# Mutations in a minibinder against a phosphotyrosine protein phosphatase

The starting design is a 90-residue helical minibinder that rests its second and third helices against a phosphotyrosine protein phosphatase from Pseudomonadota.

Target sequence: MKRVLFVCSQNKLRSPTAEQVFSTWPGVEADSAGTNHDAENPLTGELVEWAQIIFVMERTHRNKLSKRFKRHLKARVICLNIPDDYTFMDPALIVLLKARVGPHLI

Starting design: SQDEKDARIIKKYRKKVEDLLEKAKNLLKEFGLEGDKELKHALKKLQKKYKNLKKIIKGGEMEKKDVEILLEKAIEEIKELIEEIKKKAQ

This is the structural model for those sequences.
């Protein structure tokens, strides 16, 4: 079972889409969080420690993760470079997520 | 037909998720744990996850096999929360 965390700012659109999509993949346990304190599921040290791989949507998310959770961060962090241009479960977003996340999970 | 079988399975799982979420909520109240921030957050997160899953089912964006996987995972997660609530009540 591979523990995978998806991170964006608000945890409303991009990271929940990724969580839903990859939760159906065999051997994947997915969760998602936001870097903003008012996010739906705010990022915590416990979530960072739980993850074996962390996918962030943008470089600003990587920077906040590294700075705020430095001592919790043991996982590999991969930046997907997926901008805030998509709605929840947007077909175009799902295609990008599968293309950019998939190689790291096989 | 396979579509009729899938629809019955999804309906059964949806009912189970709803019943388990209500049970978790009621146990928090019964055990006086509504002030426990970690348990409340865990319940809220699962309620939100199910709300998003209902949108997926209504919109039809996901194959029924994948919807079943997500529902099964939700059921397991809510059962784990219920066990955690019971442990904290002891």
């Amino acid at each position: 079972m591979k523990r995978v965390l998806f991170v964006c700012s608000q945890n409303k659109l991009r990271s929940p889409t990724a969580e839903q999509v990859f939760s159906t993949w065999p051997g994947v346990e997915a969760d998602s969080a936001g870097t903003n304190h008012d996010a739906e599921n705010p990022l915590t040290g416990e979530l960072v420690e739980w993850a074996q791989i962390i996918f962030v949507m943008e470089r600003t998310h990587r920077n906040k993760l590294s700075k705020r959770f430095k001592r919790h961060l043991k996982a590999r962090v991969i930046c997907l470079n997926i901008p805030d241009d998509y709605t929840f479960m947007d077909p175009a977003l799902i295609v990008l997520l599968k293309a950019r996340v998939g190689p790291h999970l096989i | 037909s396979q579509d009729e079988k899938d629809a019955r399975i999804i309906k059964k799982y949806r009912k189970k998720v709803e019943d388990l979420l209500e049970k978790a909520k009621n146990l928090l109240k019964e055990f006086g744990l509504e002030g426990d921030k970690e348990l409340k957050h865990a319940l809220k997160k699962l309620q939100k996850k199910y709300k998003n899953l209902k949108k997926i089912i209504k919109g039809g964006e996901m194959e029924k096999k994948d919807v079943e996987i997500l529902l099964e995972k939700a059921i397991e997660e809510i059962k784990e929360l219920i066990e955690e609530i019971k442990k904290k009540a002891q």

On binder helix 2, H41 hydrogen-bonds to target N41, while K45 and K49 form salt bridges with target D31 and E19, respectively. Binder N52 lies against target F88, and binder I56 against target Q20, F88 and M89. On helix 3, D66, I69 and L70 gather around target T24, and K73 hydrogen-bonds to the backbone of target S23 and V28.

All structures here are computed, and each effect on binding reflects a prediction model's judgment of the interface, not a measurement. Every candidate mutates the baseline, the best binder design so far, and is compared with it.

## I69V

What does a smaller hydrophobic residue do on helix 3? I69V is predicted to bind worse. Isoleucine rests against target T24, whereas the valine candidate cannot be placed reliably. Valine is only one carbon smaller, so reach seems to matter here.

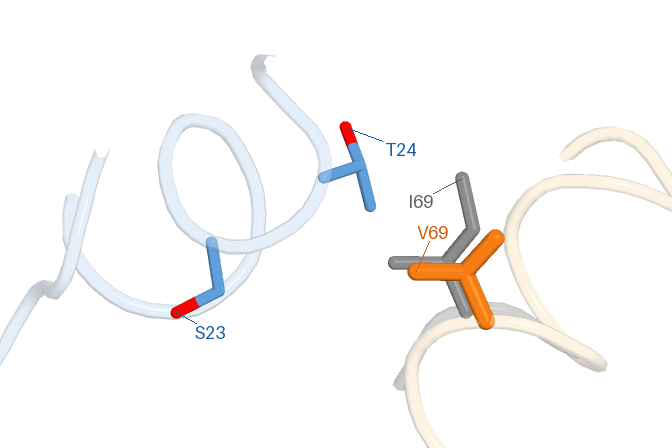
I69V beside target S23 and T24, with the old side chain gray, the new one orange and target residues blue. The close-ups each come from a single predicted structure, whose polar contacts are dashed; the text goes by what most predictions agree on, which may be fewer bonds.

## K49N/K73W

How do asparagine and tryptophan fare in place of these lysines? The candidate ranks lower, and its position is uncertain. Asparagine cannot keep the salt bridge to target E19, and tryptophan probably imitates lysine's bonding to the target backbone poorly. Either mutation could be responsible.

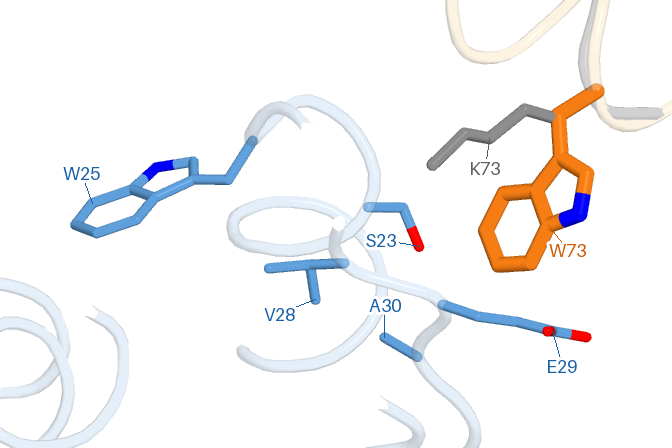
K73W laid onto the baseline pose, with target S23, W25, V28, E29 and A30.

## D66S

What happens when the aspartate on helix 3 becomes serine? D66S ranks lower. Aspartate sits against target T24, and no dependable pose emerges with serine. The loss of length, charge or both may be the cause.

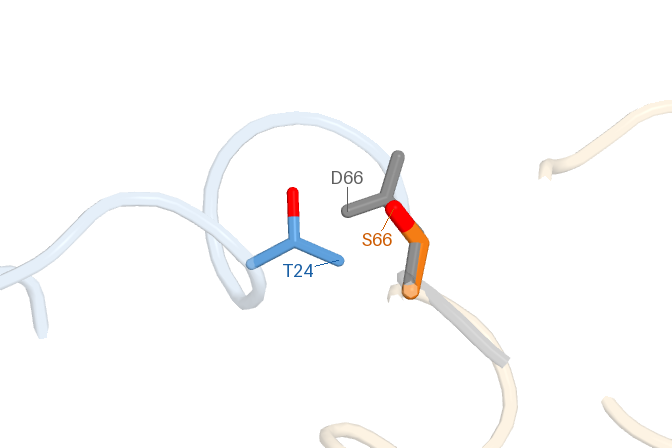
D66S next to target T24.

## E38K/D66E/I85L

What about glutamate there, together with E38K and I85L? This candidate ranks about the same, so the baseline stays. E66 still meets target T24, suggesting that a longer acid fits. Binder positions 38 and 85 have no lasting target contact before or after. Elsewhere, binder M62 gains packing against target M89, while binder L70 loses target S23.

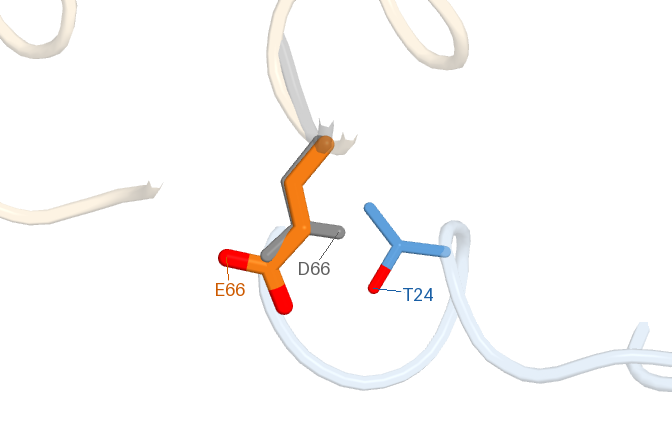
D66E next to target T24.

## K12Y/D66F

How do aromatic rings at binder positions 12 and 66 compare? The pair is predicted to bind worse, with no reliable placement. K12, on helix 1, has no stable target contact to lose. A bulky, uncharged ring beside target T24 is the likelier problem, though it is not tested alone.

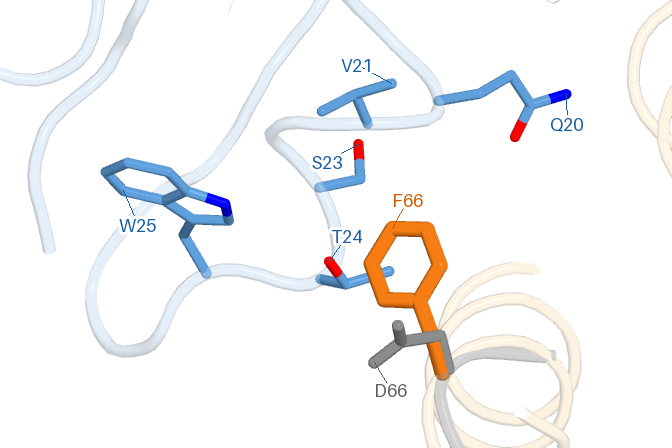
D66F laid onto the baseline pose, with target Q20, V21, S23, T24 and W25.

## K45Q/M62N

What follows from putting amides at binder positions 45 and 62? The candidate ranks lower and has no clear pose. Glutamine lacks the charge that pairs K45 with target D31. Asparagine replaces a loop methionine that grazes target Q20, T24 and M89, so lost hydrophobic contact may also contribute.

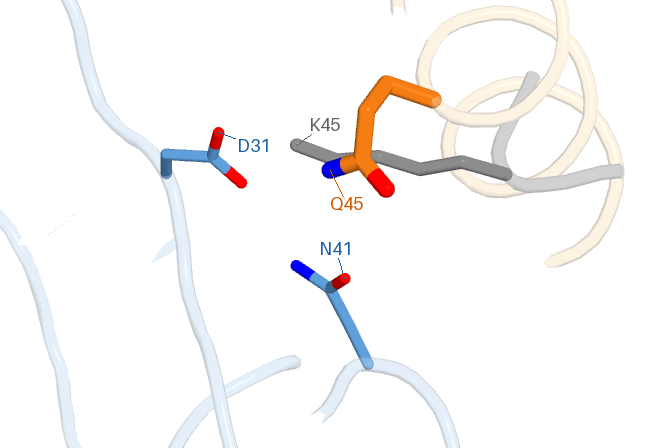
K45Q with target D31 and N41.

## I69S

Does serine suit binder position 69? I69S ranks lower. Isoleucine's contact with target T24 gives way to an uncertain placement. Taken with I69V, this suggests that the site favors a hydrophobic side chain as large as isoleucine.

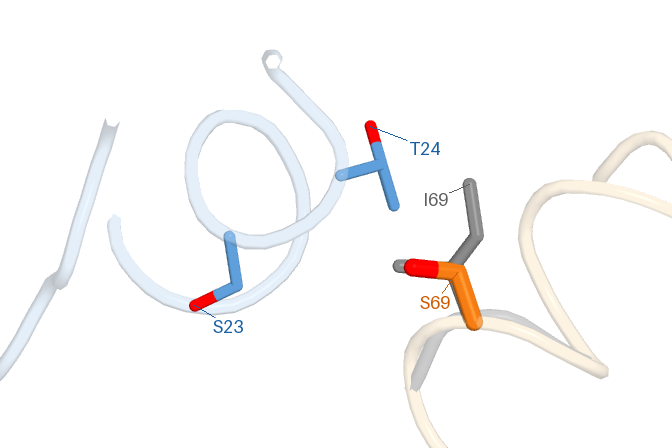
I69S laid onto the baseline pose, with target S23 and T24.

## I56M

What does methionine do at position 56 of helix 2? I56M is predicted to bind worse, and its pose is unresolved. Isoleucine nestles among target Q20, F88 and M89. Methionine is also hydrophobic but longer and more flexible, so shape probably counts here.

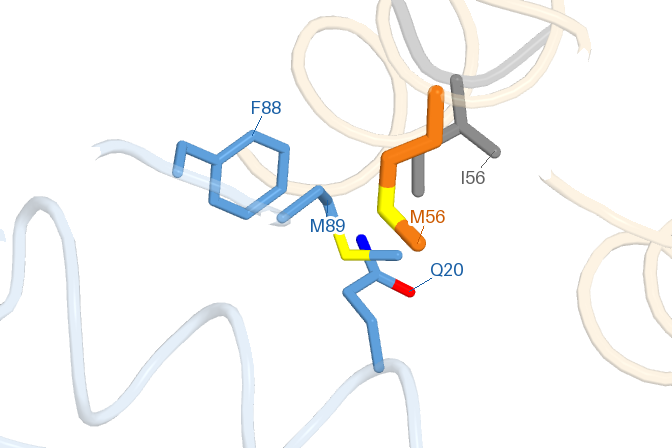
I56M laid onto the baseline pose, with target Q20, F88 and M89.

## E61F

What does phenylalanine do in the loop between helices 2 and 3? E61F is predicted to bind better and becomes the baseline. Glutamate makes no lasting target contact, but the ring settles against target M89, as does neighboring binder M62. Covering that hydrophobic target side chain plausibly explains the gain.

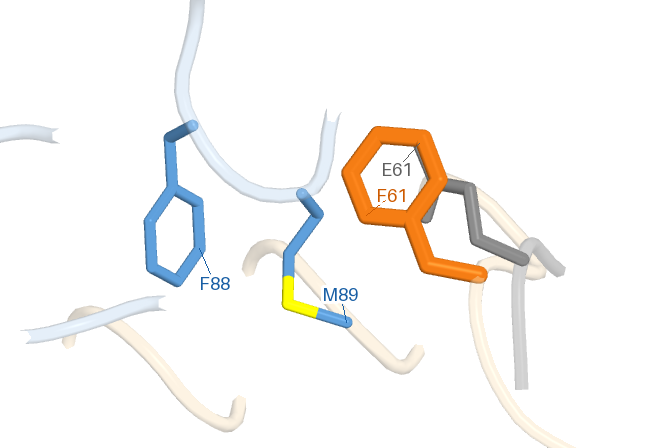
E61F with target F88 and M89.

## H41N/K48N/L53I

How does helix 2 respond to two asparagines and an isoleucine? The candidate ranks far lower, with no trustworthy pose. In the baseline, binder H41 hydrogen-bonds to target N41, binder K48 lies against target E40, and binder L53 skims target Q20. Shorter reach or a less stable helix could be involved, but the mutations cannot be separated.

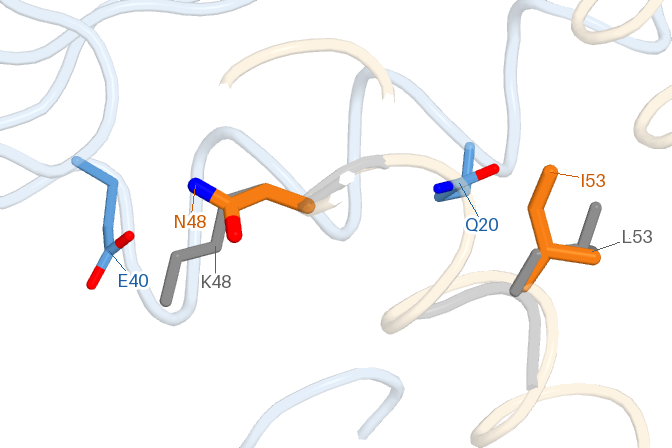
K48N and L53I laid onto the baseline pose, with target Q20 and E40.

## M62S

What if the binder's loop methionine becomes serine? M62S is predicted to bind far worse, and the binder has no settled position. Methionine lies against target M89, and a small polar side chain probably cannot supply that hydrophobic packing.

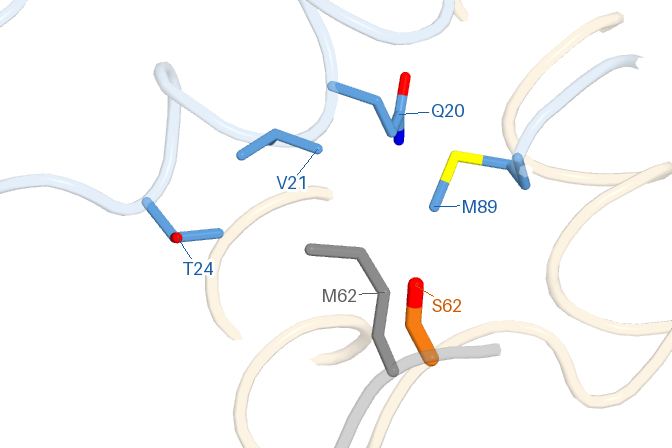
M62S with target Q20, V21, T24 and M89.

## K48Y/M62E

And glutamate in that loop position, paired with K48Y? This candidate also ranks far lower and cannot be placed with confidence. The replaced lysine and methionine meet target E40 and M89, respectively. The result fits a hydrophobic preference at binder position 62, although the tyrosine may share the blame.

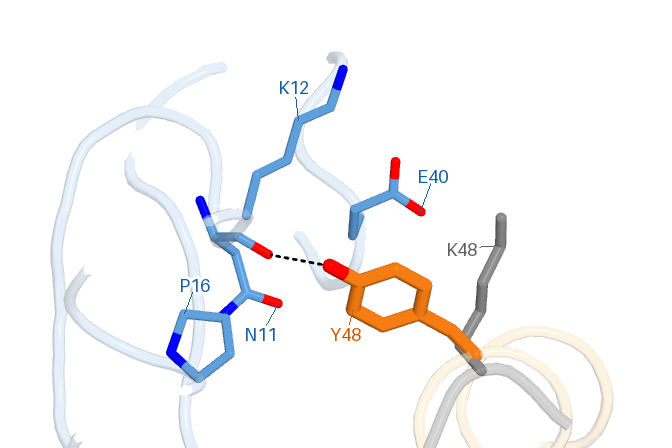
K48Y with target N11, K12, P16 and E40.

## K45R/K48N

How do arginine and asparagine fare in place of these helix 2 lysines? The pair is predicted to bind far better, and both mutations enter the baseline. Like lysine, R45 bridges to target D31 and leans on target N41, but it adds a salt bridge to target E19 and hydrogen bonds to target S32, including its backbone. N48 keeps the contact with target E40. Binder K49 also gains a bridge to target D31, and binder I69 regains packing against target T24.

Arginine's broad, charged tip can donate hydrogen bonds in several directions, which seems well suited to this acidic patch. Neither mutation is tested alone, however, so the credit belongs to the pair.

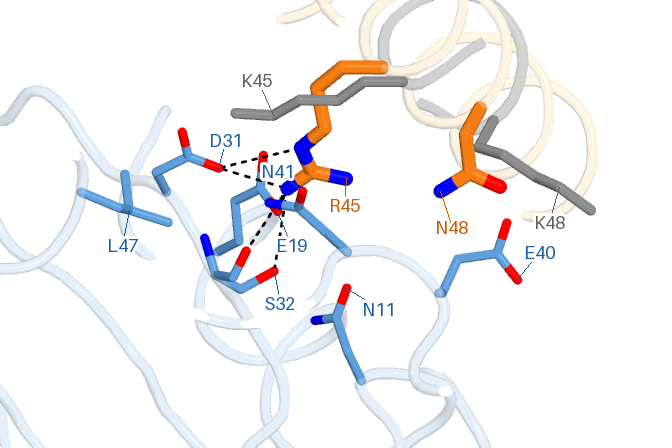
K45R and K48N with target residues including E19, D31, S32, E40 and N41.

## K49L/I56G/L70I

What comes of leucine at 49, glycine at 56 and isoleucine at 70? The candidate ranks lower, and the binder shifts. Position 49 trades its salt bridges with target E19 and D31 for a backbone hydrogen bond to target Q20. G56 only brushes target F88, and I70 keeps target S23 and T24 but loses Q20.

Binder R45 leaves target D31 and N41 for E29, binder N48 leaves target E40, and binder H41 meets target L47. The new contacts apparently do not repay the lost ones.

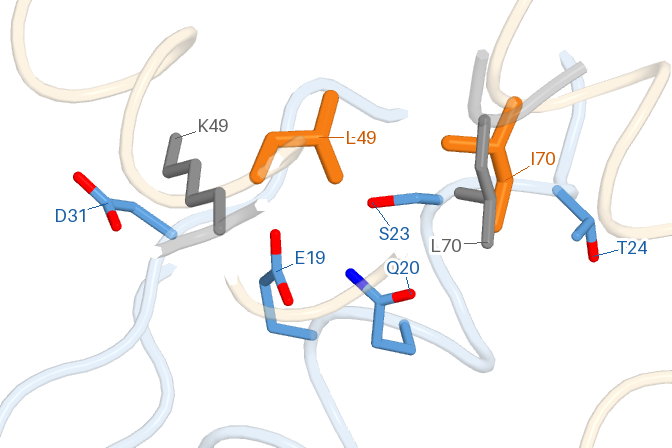
L70I and K49L with target E19, Q20, S23, T24 and D31.

## L70P/K73R

How does helix 3 take proline and arginine? The candidate ranks far lower, with an undetermined pose. L70 covers target Q20, S23 and T24, while K73 bonds to the target backbone. Proline tends to disrupt helices and could disturb both sites, but an effect of arginine is not excluded.

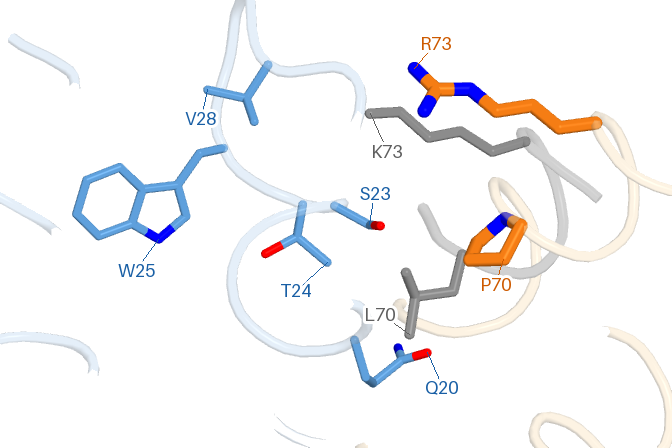
K73R and L70P with target Q20, S23, T24, W25 and V28.

## R45A/I56V/L70F

What if binder positions 45 and 56 shrink while 70 grows? This combination is predicted to bind far worse and finds no convincing placement. Alanine cannot reproduce arginine's bonds to target E19, D31 and S32. Valine may also underfill the space by target F88, and phenylalanine may crowd target T24.

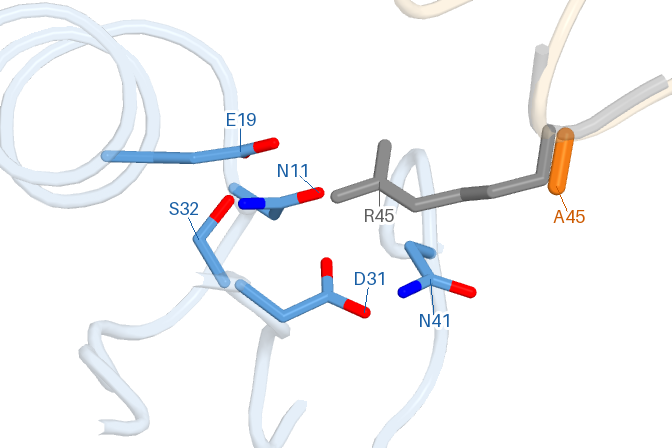
R45A laid onto the baseline pose, with target N11, E19, D31, S32 and N41.

## N52D/E68I

What results from adding an acid at binder position 52 and removing one at 68? The candidate ranks far lower, and its pose is unreliable. N52 rests on target F88, whereas E68 has no persistent target contact. A negative charge against an aromatic ring is a plausible cost, though N52D is not isolated.

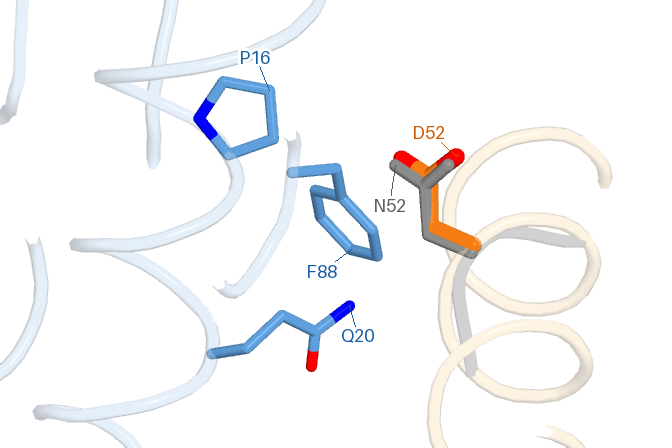
N52D laid onto the baseline pose, with target P16, Q20 and F88.

## E38K/E68I/E77R

What results from replacing these glutamates with lysine, isoleucine and arginine? The candidate ranks higher, and all three mutations join the baseline. None of the glutamates holds a target contact, and of their replacements only R77 reaches the target, grazing E29. The contacts do not explain the gain, although a more positive binder may suit this acidic surface.

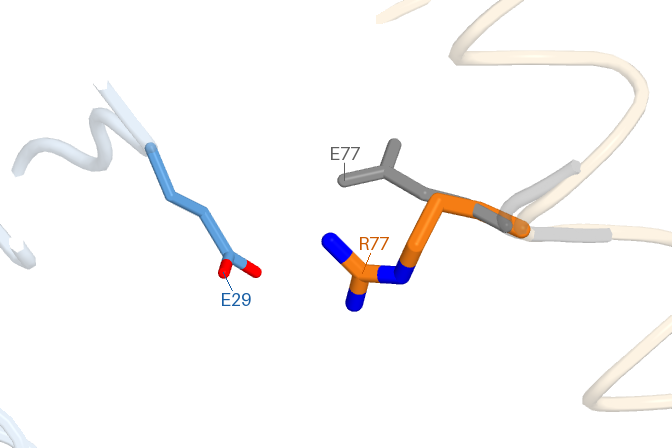
E77R with target E29.

## D66T/K73H

How do threonine and histidine fare on helix 3? Together they are predicted to bind far worse. T66 still meets target T24, but H73 only skims target S23, without lysine's bonds to the backbone of target S23 and V28. Histidine may be too short, and the lost charge at binder position 66 may matter too.

Binder R45 also loses its bonds to target E19 and the S32 backbone, and binder L70 loses target S23. Binder K51 gains a salt bridge to target E40 and binder M62 meets target Q20, apparently without compensating.

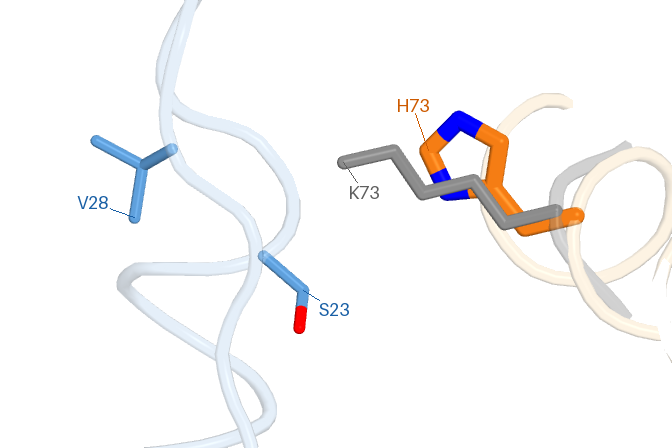
K73H with target S23 and V28.

## E38K/K45R/K48N/E61F/E68I/E77R

The best design overall carries these mutations. It ranks far higher than the start, and its interface is predicted with confidence.

Final design: SQDEKDARIIKKYRKKVEDLLEKAKNLLKEFGLEGDKKLKHALKRLQNKYKNLKKIIKGGFMEKKDVIILLEKAIERIKELIEEIKKKAQ

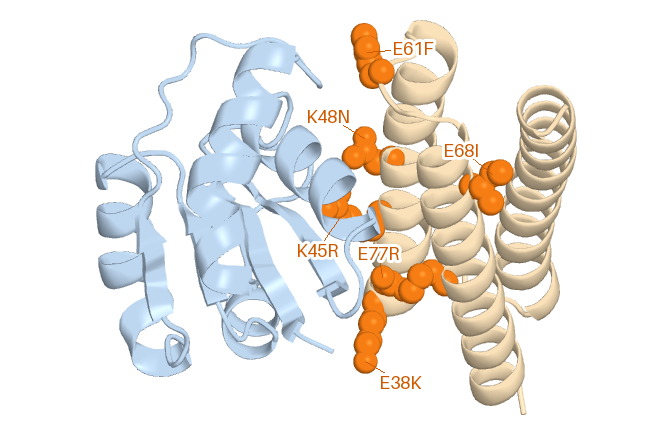
The whole final complex, with the target pale blue, the binder pale orange and side chains that differ from the start as orange spheres.

## What this target wants from a binder

The predictions favor long, positive side chains facing target E19 and D31: arginine at binder position 45 and lysine at 49, accompanied by asparagine at 48 beside target E40. Around target F88 and M89, they favor a neutral asparagine at binder position 52, isoleucine at 56, and a hydrophobic loop with phenylalanine at 61 and methionine at 62.

Near target T24, the preferred binder residues are an acid at 66, isoleucine at 69 and leucine at 70, with lysine at 73 reaching the target backbone. Fewer glutamates outside the interface may also help. Single mutations support the preferences at 56, 61, 62, 66 and 69, while the others rest on combined changes and are less certain.

The predictions argue against neutralizing binder positions 45 or 49, making 62 polar, shrinking 69 or reshaping 56. They also disfavor the combinations that put an acid at 52, place proline in helix 3 or replace the lysine at 73.